Researcher: The target is a phage tail protein from Methylococcaceae, possibly a single domain of it: MTASNQVTGRAKVNAGELGELATEKGATFTEGGDKRNEKPADNGRTYFSKETESPALSIKVLSLPGISEKKLRAIEGATVLFEADNGKRWMLVNAFTKTAKLNVADGAYDVEMSCEIVEEM

The starting binder is a 125-residue nanobody: DVQLVESGGGLVNPGGSLRLSCAASGRTFSILIVGWFRQAPGKEREFVVAIFKEGMYYDAVSLEGRFTISRDNAKNTVYLQINSLRPEDTAVYYCASILKYPRGRLRLGEDVDYWGQGTLVTVSS

Predicted starting complex, target first:
């Protein structure tokens, strides 16, 4: 699997009235943008098509008292500071949950988020 | 209903340091983010650093980590330590507060609810 624009790092998530979520290291972030898919043609040329990818953040949120799937799924308007292992930083503005799922074995929720604005710092 | 007062500016030699203060009064419980911006003569205002209520912060990469933000909740005051000062750091430094989670680009000052009056930092040889 080529993770050409995906980075691993840490996410600090401010989820409004829930406060800062307790997240595990190893979050992943994809900035999004245009994606090109190769389309080889019979004439020996390669063409491409474009599609636009949304920003994507994957985090694990610890299953602490006061946290539930319902509360996590309701998150909108969150602010995320993402710092990649290589030191690059992004702020995700108006972030919201796409999915949240409890993993009982891990004691954590697998949470996928997107956002309206990605601000590279 | 929030007032912000900056202090700590002044004249400093290159390589020196200053600590700026932003004292908040009024409805301080409503403040979610406190930021610092600066504006040099003839230039656009630019983002320096911000700190969230929970202590999360980020700064402009161009500052190379020379600026450190902290807060004292008991005094409703945010501090900006500016080190290794260079002539290009000369600017009026503004404190800014945001009461709601951002909907726009914080680096552009979008969603700022209240600005302070500014404090002048001059770096000369």

Where does it sit?

Modeller: Mostly on the target's strands. Its CDR2 lies against target Lys12, Asn14, Thr79, Leu81, Arg89, Met91 and Met121, while CDR3 meets target Asn14, Met91 and the stretch from Ile117 to Met121. Numbering is sequential along each chain, with no antibody scheme. All structures and outcomes here are computed predictions, plausible but untested by experiment.

Researcher: The first round is L106Y. Binder Leu106, in CDR3, rests on target Met91 and makes a backbone hydrogen bond to target Glu119. Is the swap harmful or helpful?

Modeller: Very harmful, by the prediction. The variant has no reliable placement, so its contacts are unknown. Tyrosine's larger, polar-tipped ring may not fit beside Met91 without straining that bond.

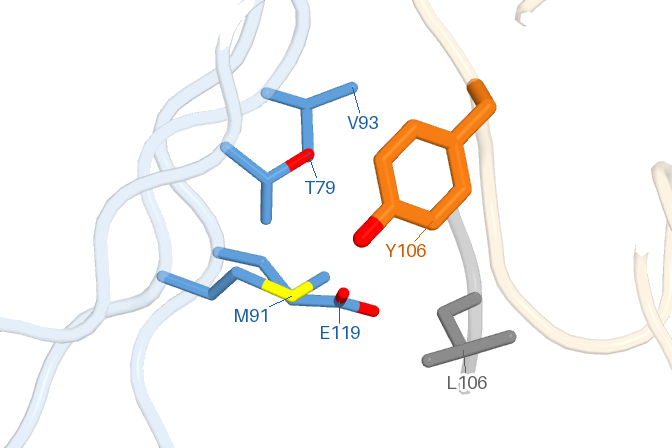
L106Y overlaid on the earlier pose near target Met91 and Glu119, with the old side chain gray, the new one orange and target residues blue. Throughout, dashed lines are the polar contacts of just the one model drawn; only those that persist from model to model count as bonds in the text.

Researcher: Binder Met56, in CDR2, lies against target Lys12. Should I expect M56L to leave binding intact, or change it?

Modeller: Expect a change for the worse, with no dependable pose. Both residues are hydrophobic, but unbranched methionine may follow the lysine's long side chain more easily.

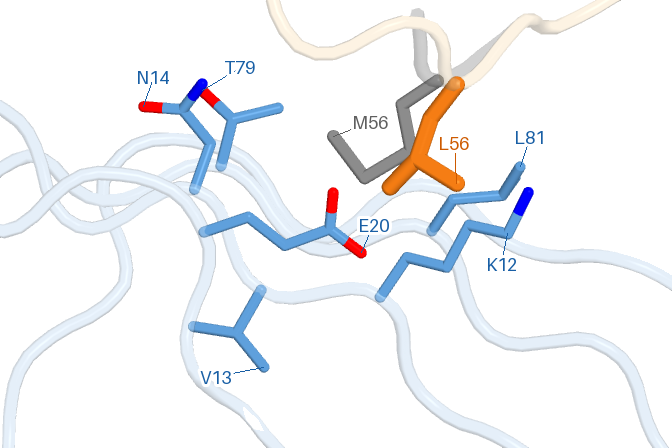
M56L on the earlier pose, near target Lys12, Asn14 and Leu81.

Researcher: In CDR2, Phe52 sits on target Thr79 and Tyr57 grazes target Leu81. Should F52T with Y57N be avoided?

Modeller: Yes, predicted binding drops sharply and the placement becomes uncertain. Threonine probably covers less of Thr79 than the ring does, though either swap could be responsible.

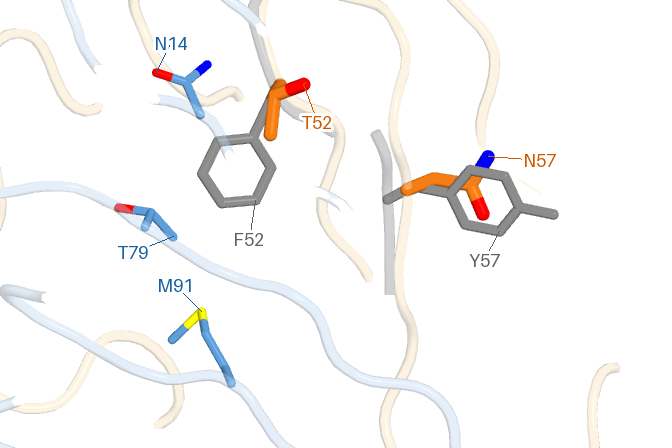
F52T and Y57N on the earlier pose, with target Asn14, Thr79 and Met91.

Researcher: Binder Tyr101, in CDR3, leans on target Asn14 and hydrogen bonds to it. Does Y101D weaken the interaction?

Modeller: Yes, the modelled interaction weakens, and no clear pose emerges. Aspartate gives up the ring's packing surface, and its charge may be unwelcome near target Glu17.

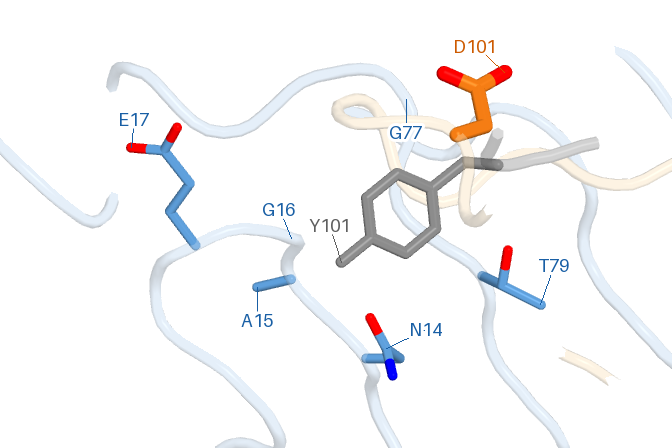
Y101D on the earlier pose, near target Asn14, Gly16 and Glu17.

Researcher: Binder Glu54, in CDR2, also hydrogen bonds to target Asn14. What happens to binding if we go with E54Q?

Modeller: It is predicted to get weaker, with the new contacts unresolved. Glutamine is similar in size and can still hydrogen bond, so the charged carboxylate itself may matter.

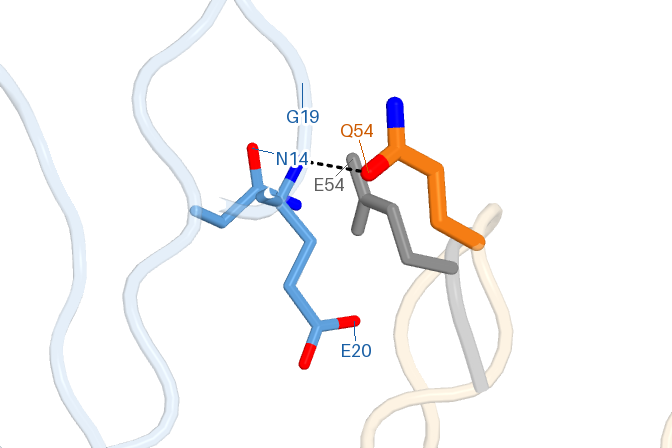
E54Q beside target Asn14, Gly19 and Glu20.

Researcher: Binder Pro102, in CDR3, only brushes target Thr79, Val93 and Asn94. Does P102T help or harm the complex?

Modeller: It harms the modelled complex and leaves the pose in doubt. Such light contacts don't explain that; perhaps proline's rigidity holds the loop in shape.

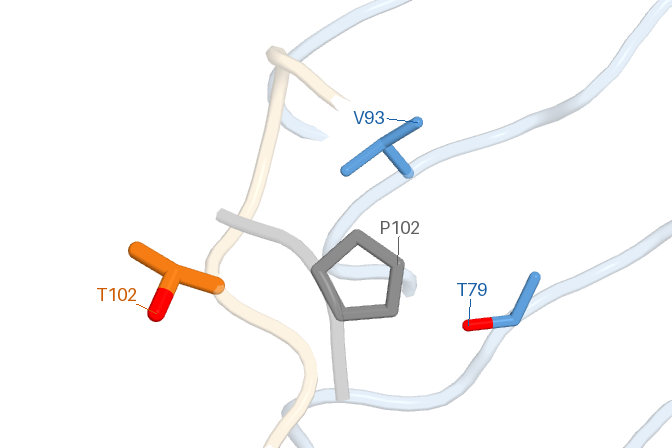
P102T on the earlier pose, near target Thr79 and Val93.

Researcher: This round pairs Y57S with Y58K in CDR2. Tyr57 skims target Leu81, while Tyr58 nestles against target Leu81, Met91 and Met121. Should I expect binding to hold or change?

Modeller: Expect it to change greatly for the worse, with no trustworthy pose. A charged lysine probably suits that hydrophobic patch poorly, but this round alone cannot separate the swaps.

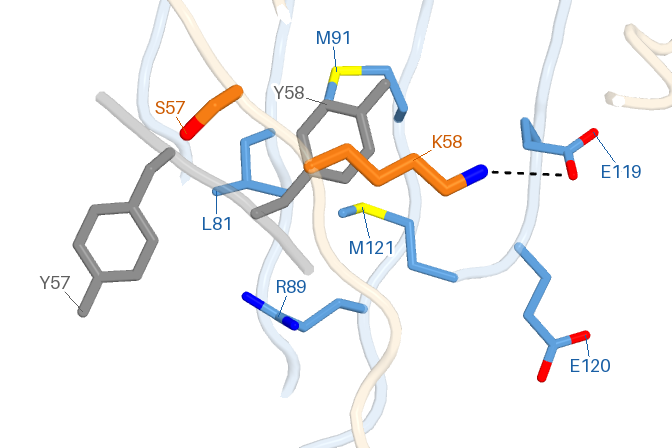
Y58K and Y57S with target Leu81, Arg89, Met91 and Met121.

Researcher: Binder Glu54 bonds to target Asn14, and binder Leu106 engages target Met91 and Glu119. Should E54M with L106P be avoided?

Modeller: Yes, computed binding drops, and the geometry is unsettled. Methionine lacks the carboxylate, and proline restricts the backbone and removes its amide hydrogen, so either could cost a hydrogen bond.

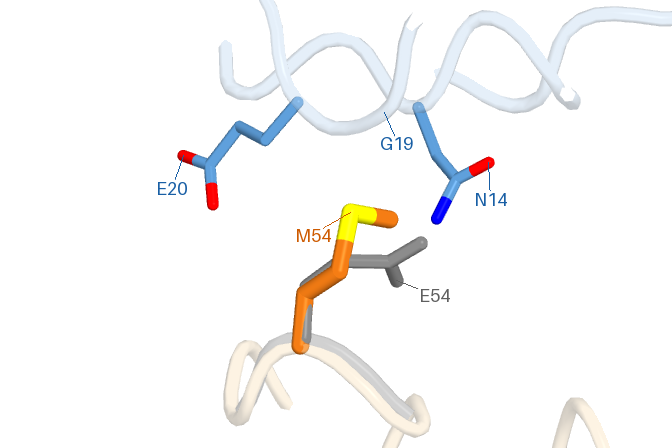
E54M on the earlier pose, near target Asn14 and Glu20.

Researcher: Does E54W alone, replacing that same partner of target Asn14, weaken the interaction?

Modeller: Yes, in the prediction it does, again without a firm pose. A large ring apparently doesn't make up for losing the carboxylate. The starting sequence remains the working design.

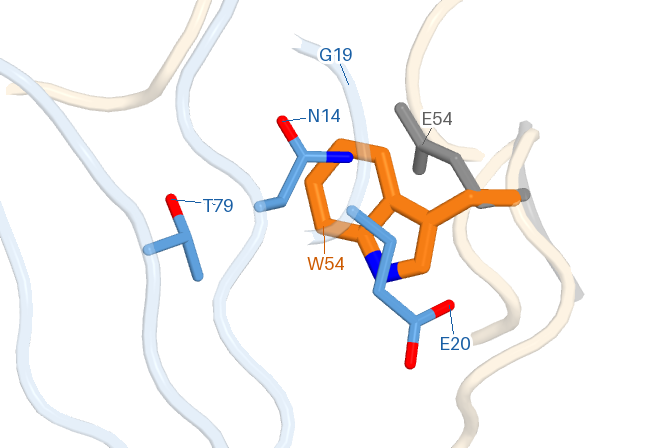
E54W on the earlier pose, near target Asn14, Glu20 and Thr79.

Researcher: In CDR3, Gly104 lightly touches target Val93 and Ile117. Binder Arg107 lies against target Glu119 and Met121, makes a salt bridge and a backbone hydrogen bond with Glu119, and bonds to the backbone of target Glu120. What happens with G104L and R107L together?

Modeller: Predicted binding improves greatly, and both swaps enter the working design. Leu107 loses the salt bridge and the Glu120 bond, but keeps the backbone bond and packing, and adds contact with target Met91. Leu104 just grazes target Val93, Ile117 and Glu119. Elsewhere, binder Phe52 now packs against target Asn14, and binder Tyr101 stops doing so. Covering the methionines may be worth more than a salt bridge that competes with water, though neither swap can be credited alone.

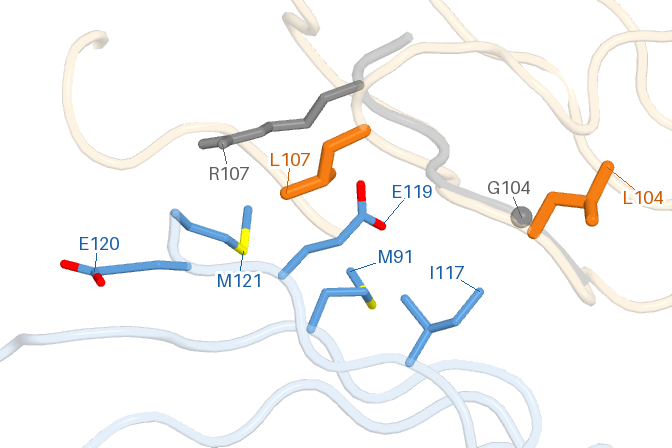
R107L and G104L with target Met91, Ile117, Glu119 and Met121.

Researcher: Binder Leu104 has only those glancing contacts. Is L104F harmful or helpful?

Modeller: Helpful, by the prediction, so Phe104 joins the working design. It touches the same target residues, still lightly, so the contacts don't explain the gain. The ring might steady the loop.

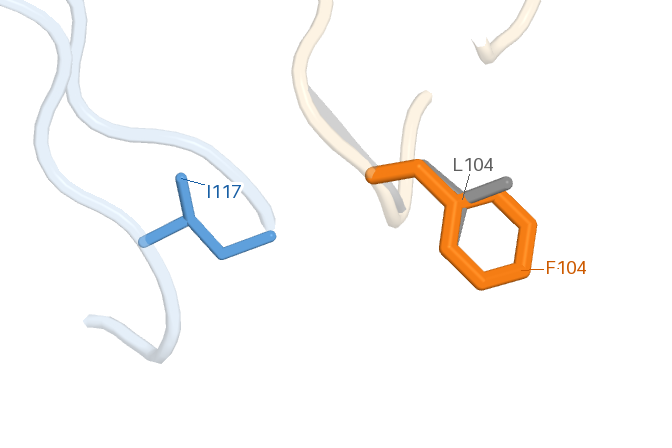
L104F beside target Ile117.

Researcher: Binder Phe52 now covers target Asn14 and Thr79. Should I expect F52V to leave binding intact?

Modeller: No, expect it to become far worse, with no reliable placement. Valine is hydrophobic but short, which suggests the ring's reach matters. That also fits the earlier loss involving threonine here.

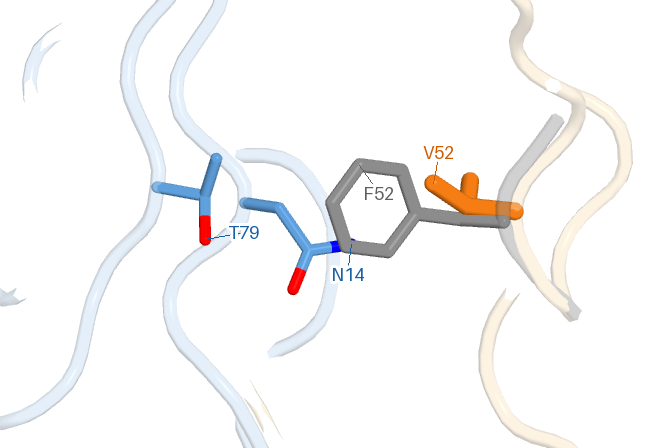
F52V on the earlier pose, near target Asn14 and Thr79.

Researcher: In CDR3, Pro102 skims target Thr79, Val93 and Asn94, and Leu108 just reaches target Glu119. Should P102I with L108I be avoided?

Modeller: Yes, predicted binding falls steeply and the pose is unclear. As with P102T, losing proline may loosen the loop, although L108I could contribute.

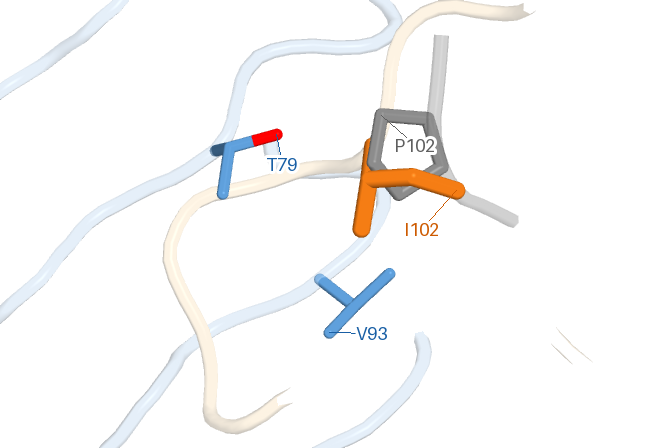
P102I on the earlier pose, near target Thr79 and Val93.

Researcher: Binder Tyr57 now brushes target Lys12 and Leu81. Does Y57S alone weaken the interaction?

Modeller: No, the modelled interaction is essentially unaffected, and the working design keeps Tyr57. Serine retains a faint contact with Leu81, so the ring seems dispensable. That points to Y58K as the likelier cause of the earlier paired loss, though CDR3 has since changed.

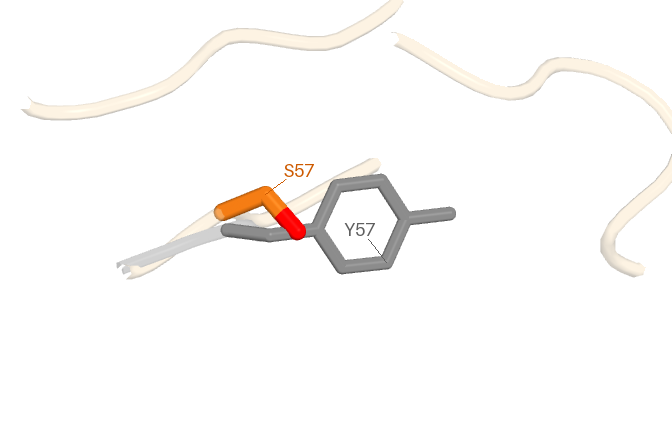
Y57S, with no target residue close enough to be drawn.

Researcher: Binder Tyr101 now rests on target Gly16, and binder Phe104 grazes target Val93, Ile117 and Glu119. What happens if we go with Y101M and F104I?

Modeller: Computed binding gets much weaker, with no convincing pose. Both swaps remove rings from CDR3. A flat ring may suit the surface at a glycine, but I can't divide the loss between them.

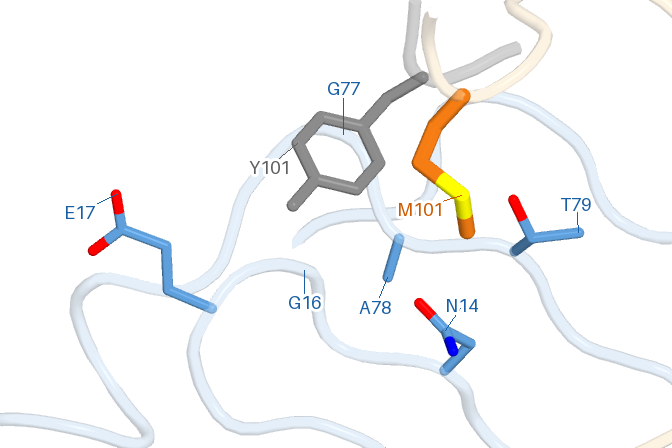
Y101M on the earlier pose, near target Asn14, Gly16 and Glu17.

Researcher: Binder Glu54 now scarcely meets target Asn14, while Arg105, in CDR3, lies against target Ile117. Is E54T with R105I harmful or helpful?

Modeller: Very harmful in the prediction, and the contacts can't be read. Isoleucine may lack the reach that lets arginine lie along Ile117. Every earlier variant replacing Glu54 also loses ground, so both swaps remain suspect.

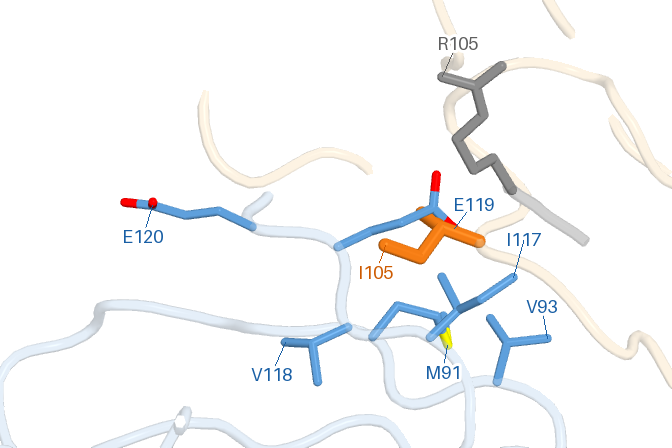
R105I on the earlier pose, near target Ile117 and Glu119.

Researcher: Binder Arg103, in CDR3, has only slight contact with target Val93, Asn94 and Ile117. Should I expect R103G to preserve binding or change it?

Modeller: Expect a large change for the worse, with an uncertain pose. The old contacts don't account for it. Glycine may make the loop too flexible, or the lost charge may matter.

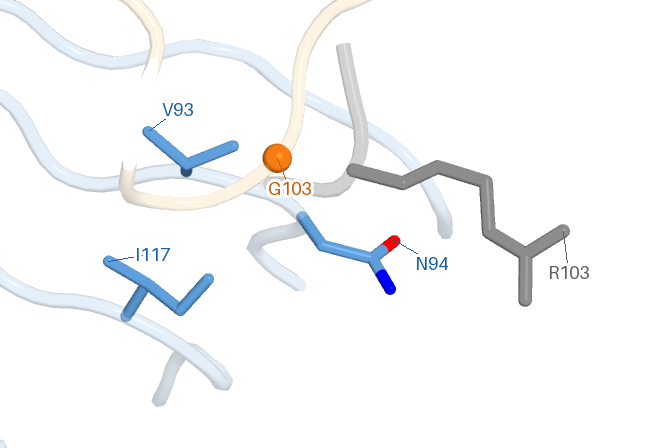
R103G on the earlier pose, near target Val93, Asn94 and Ile117.

Researcher: Binder Arg103 has those same light contacts, and binder Tyr57 skims target Lys12 and Leu81. Should Y57W with R103Q be avoided?

Modeller: Yes, predicted binding drops heavily, leaving no dependable pose. Glutamine lacks glycine's flexibility, so arginine's charge or length may be what both variants miss. The bulky tryptophan could also be responsible.

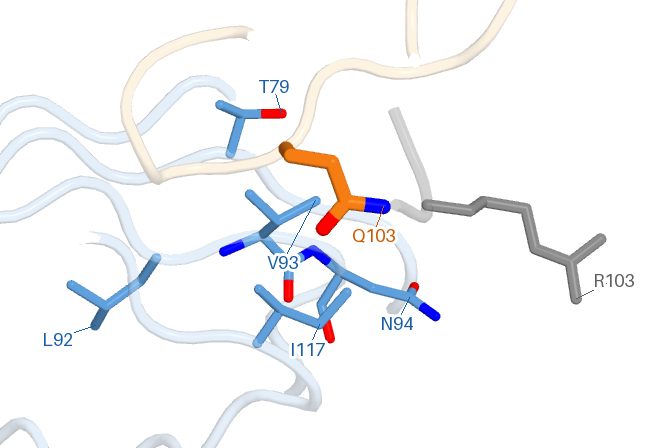
R103Q on the earlier pose, near target Val93, Asn94 and Ile117.

Researcher: Which design comes out best overall?

Modeller: The one carrying G104F and R107L. It is predicted to bind far better than the start, with moderate confidence in its interface. Its sequence is: DVQLVESGGGLVNPGGSLRLSCAASGRTFSILIVGWFRQAPGKEREFVVAIFKEGMYYDAVSLEGRFTISRDNAKNTVYLQINSLRPEDTAVYYCASILKYPRFRLLLGEDVDYWGQGTLVTVSS

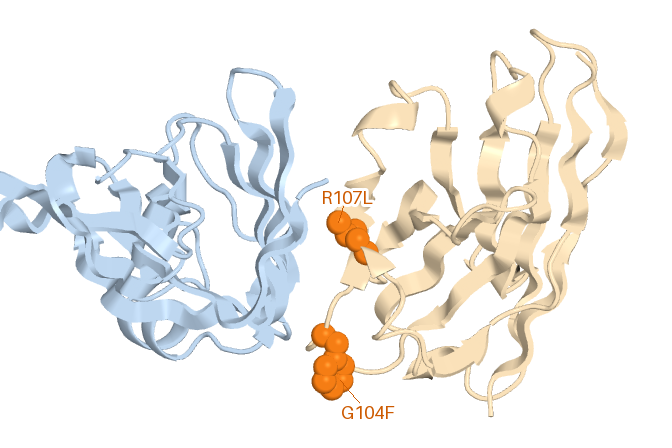
The whole final complex, with the target pale blue, the binder pale orange and the changed side chains, Phe104 and Leu107, as orange spheres.

Researcher: So what does this target want from a binder?

Modeller: The predictions favor hydrophobic cover for target Met91, supplied by binder Tyr58, Leu106 and Leu107, with Leu107 and framework Val61 also covering target Met121. Both leucines make backbone hydrogen bonds to target Glu119, and a salt bridge to that glutamate appears unnecessary.

Around this core, they favor an aromatic ring at binder position 52 over target Asn14 and Thr79, a flexible methionine at 56 against target Lys12 and Asn14, and tyrosine at 101 on target Gly16. Binder Arg105 lies along target Ile117, and binder Asp59, never varied, forms a salt bridge and a backbone bond with target Arg89.

They argue against tyrosine at binder position 106, a small residue at 52 and probably a charge at 58. They also caution against treating light contact as freedom to change a residue: the binder tolerates serine at 57, but does better with phenylalanine than leucine at 104, and with Glu54, Pro102 and Arg103 left in place.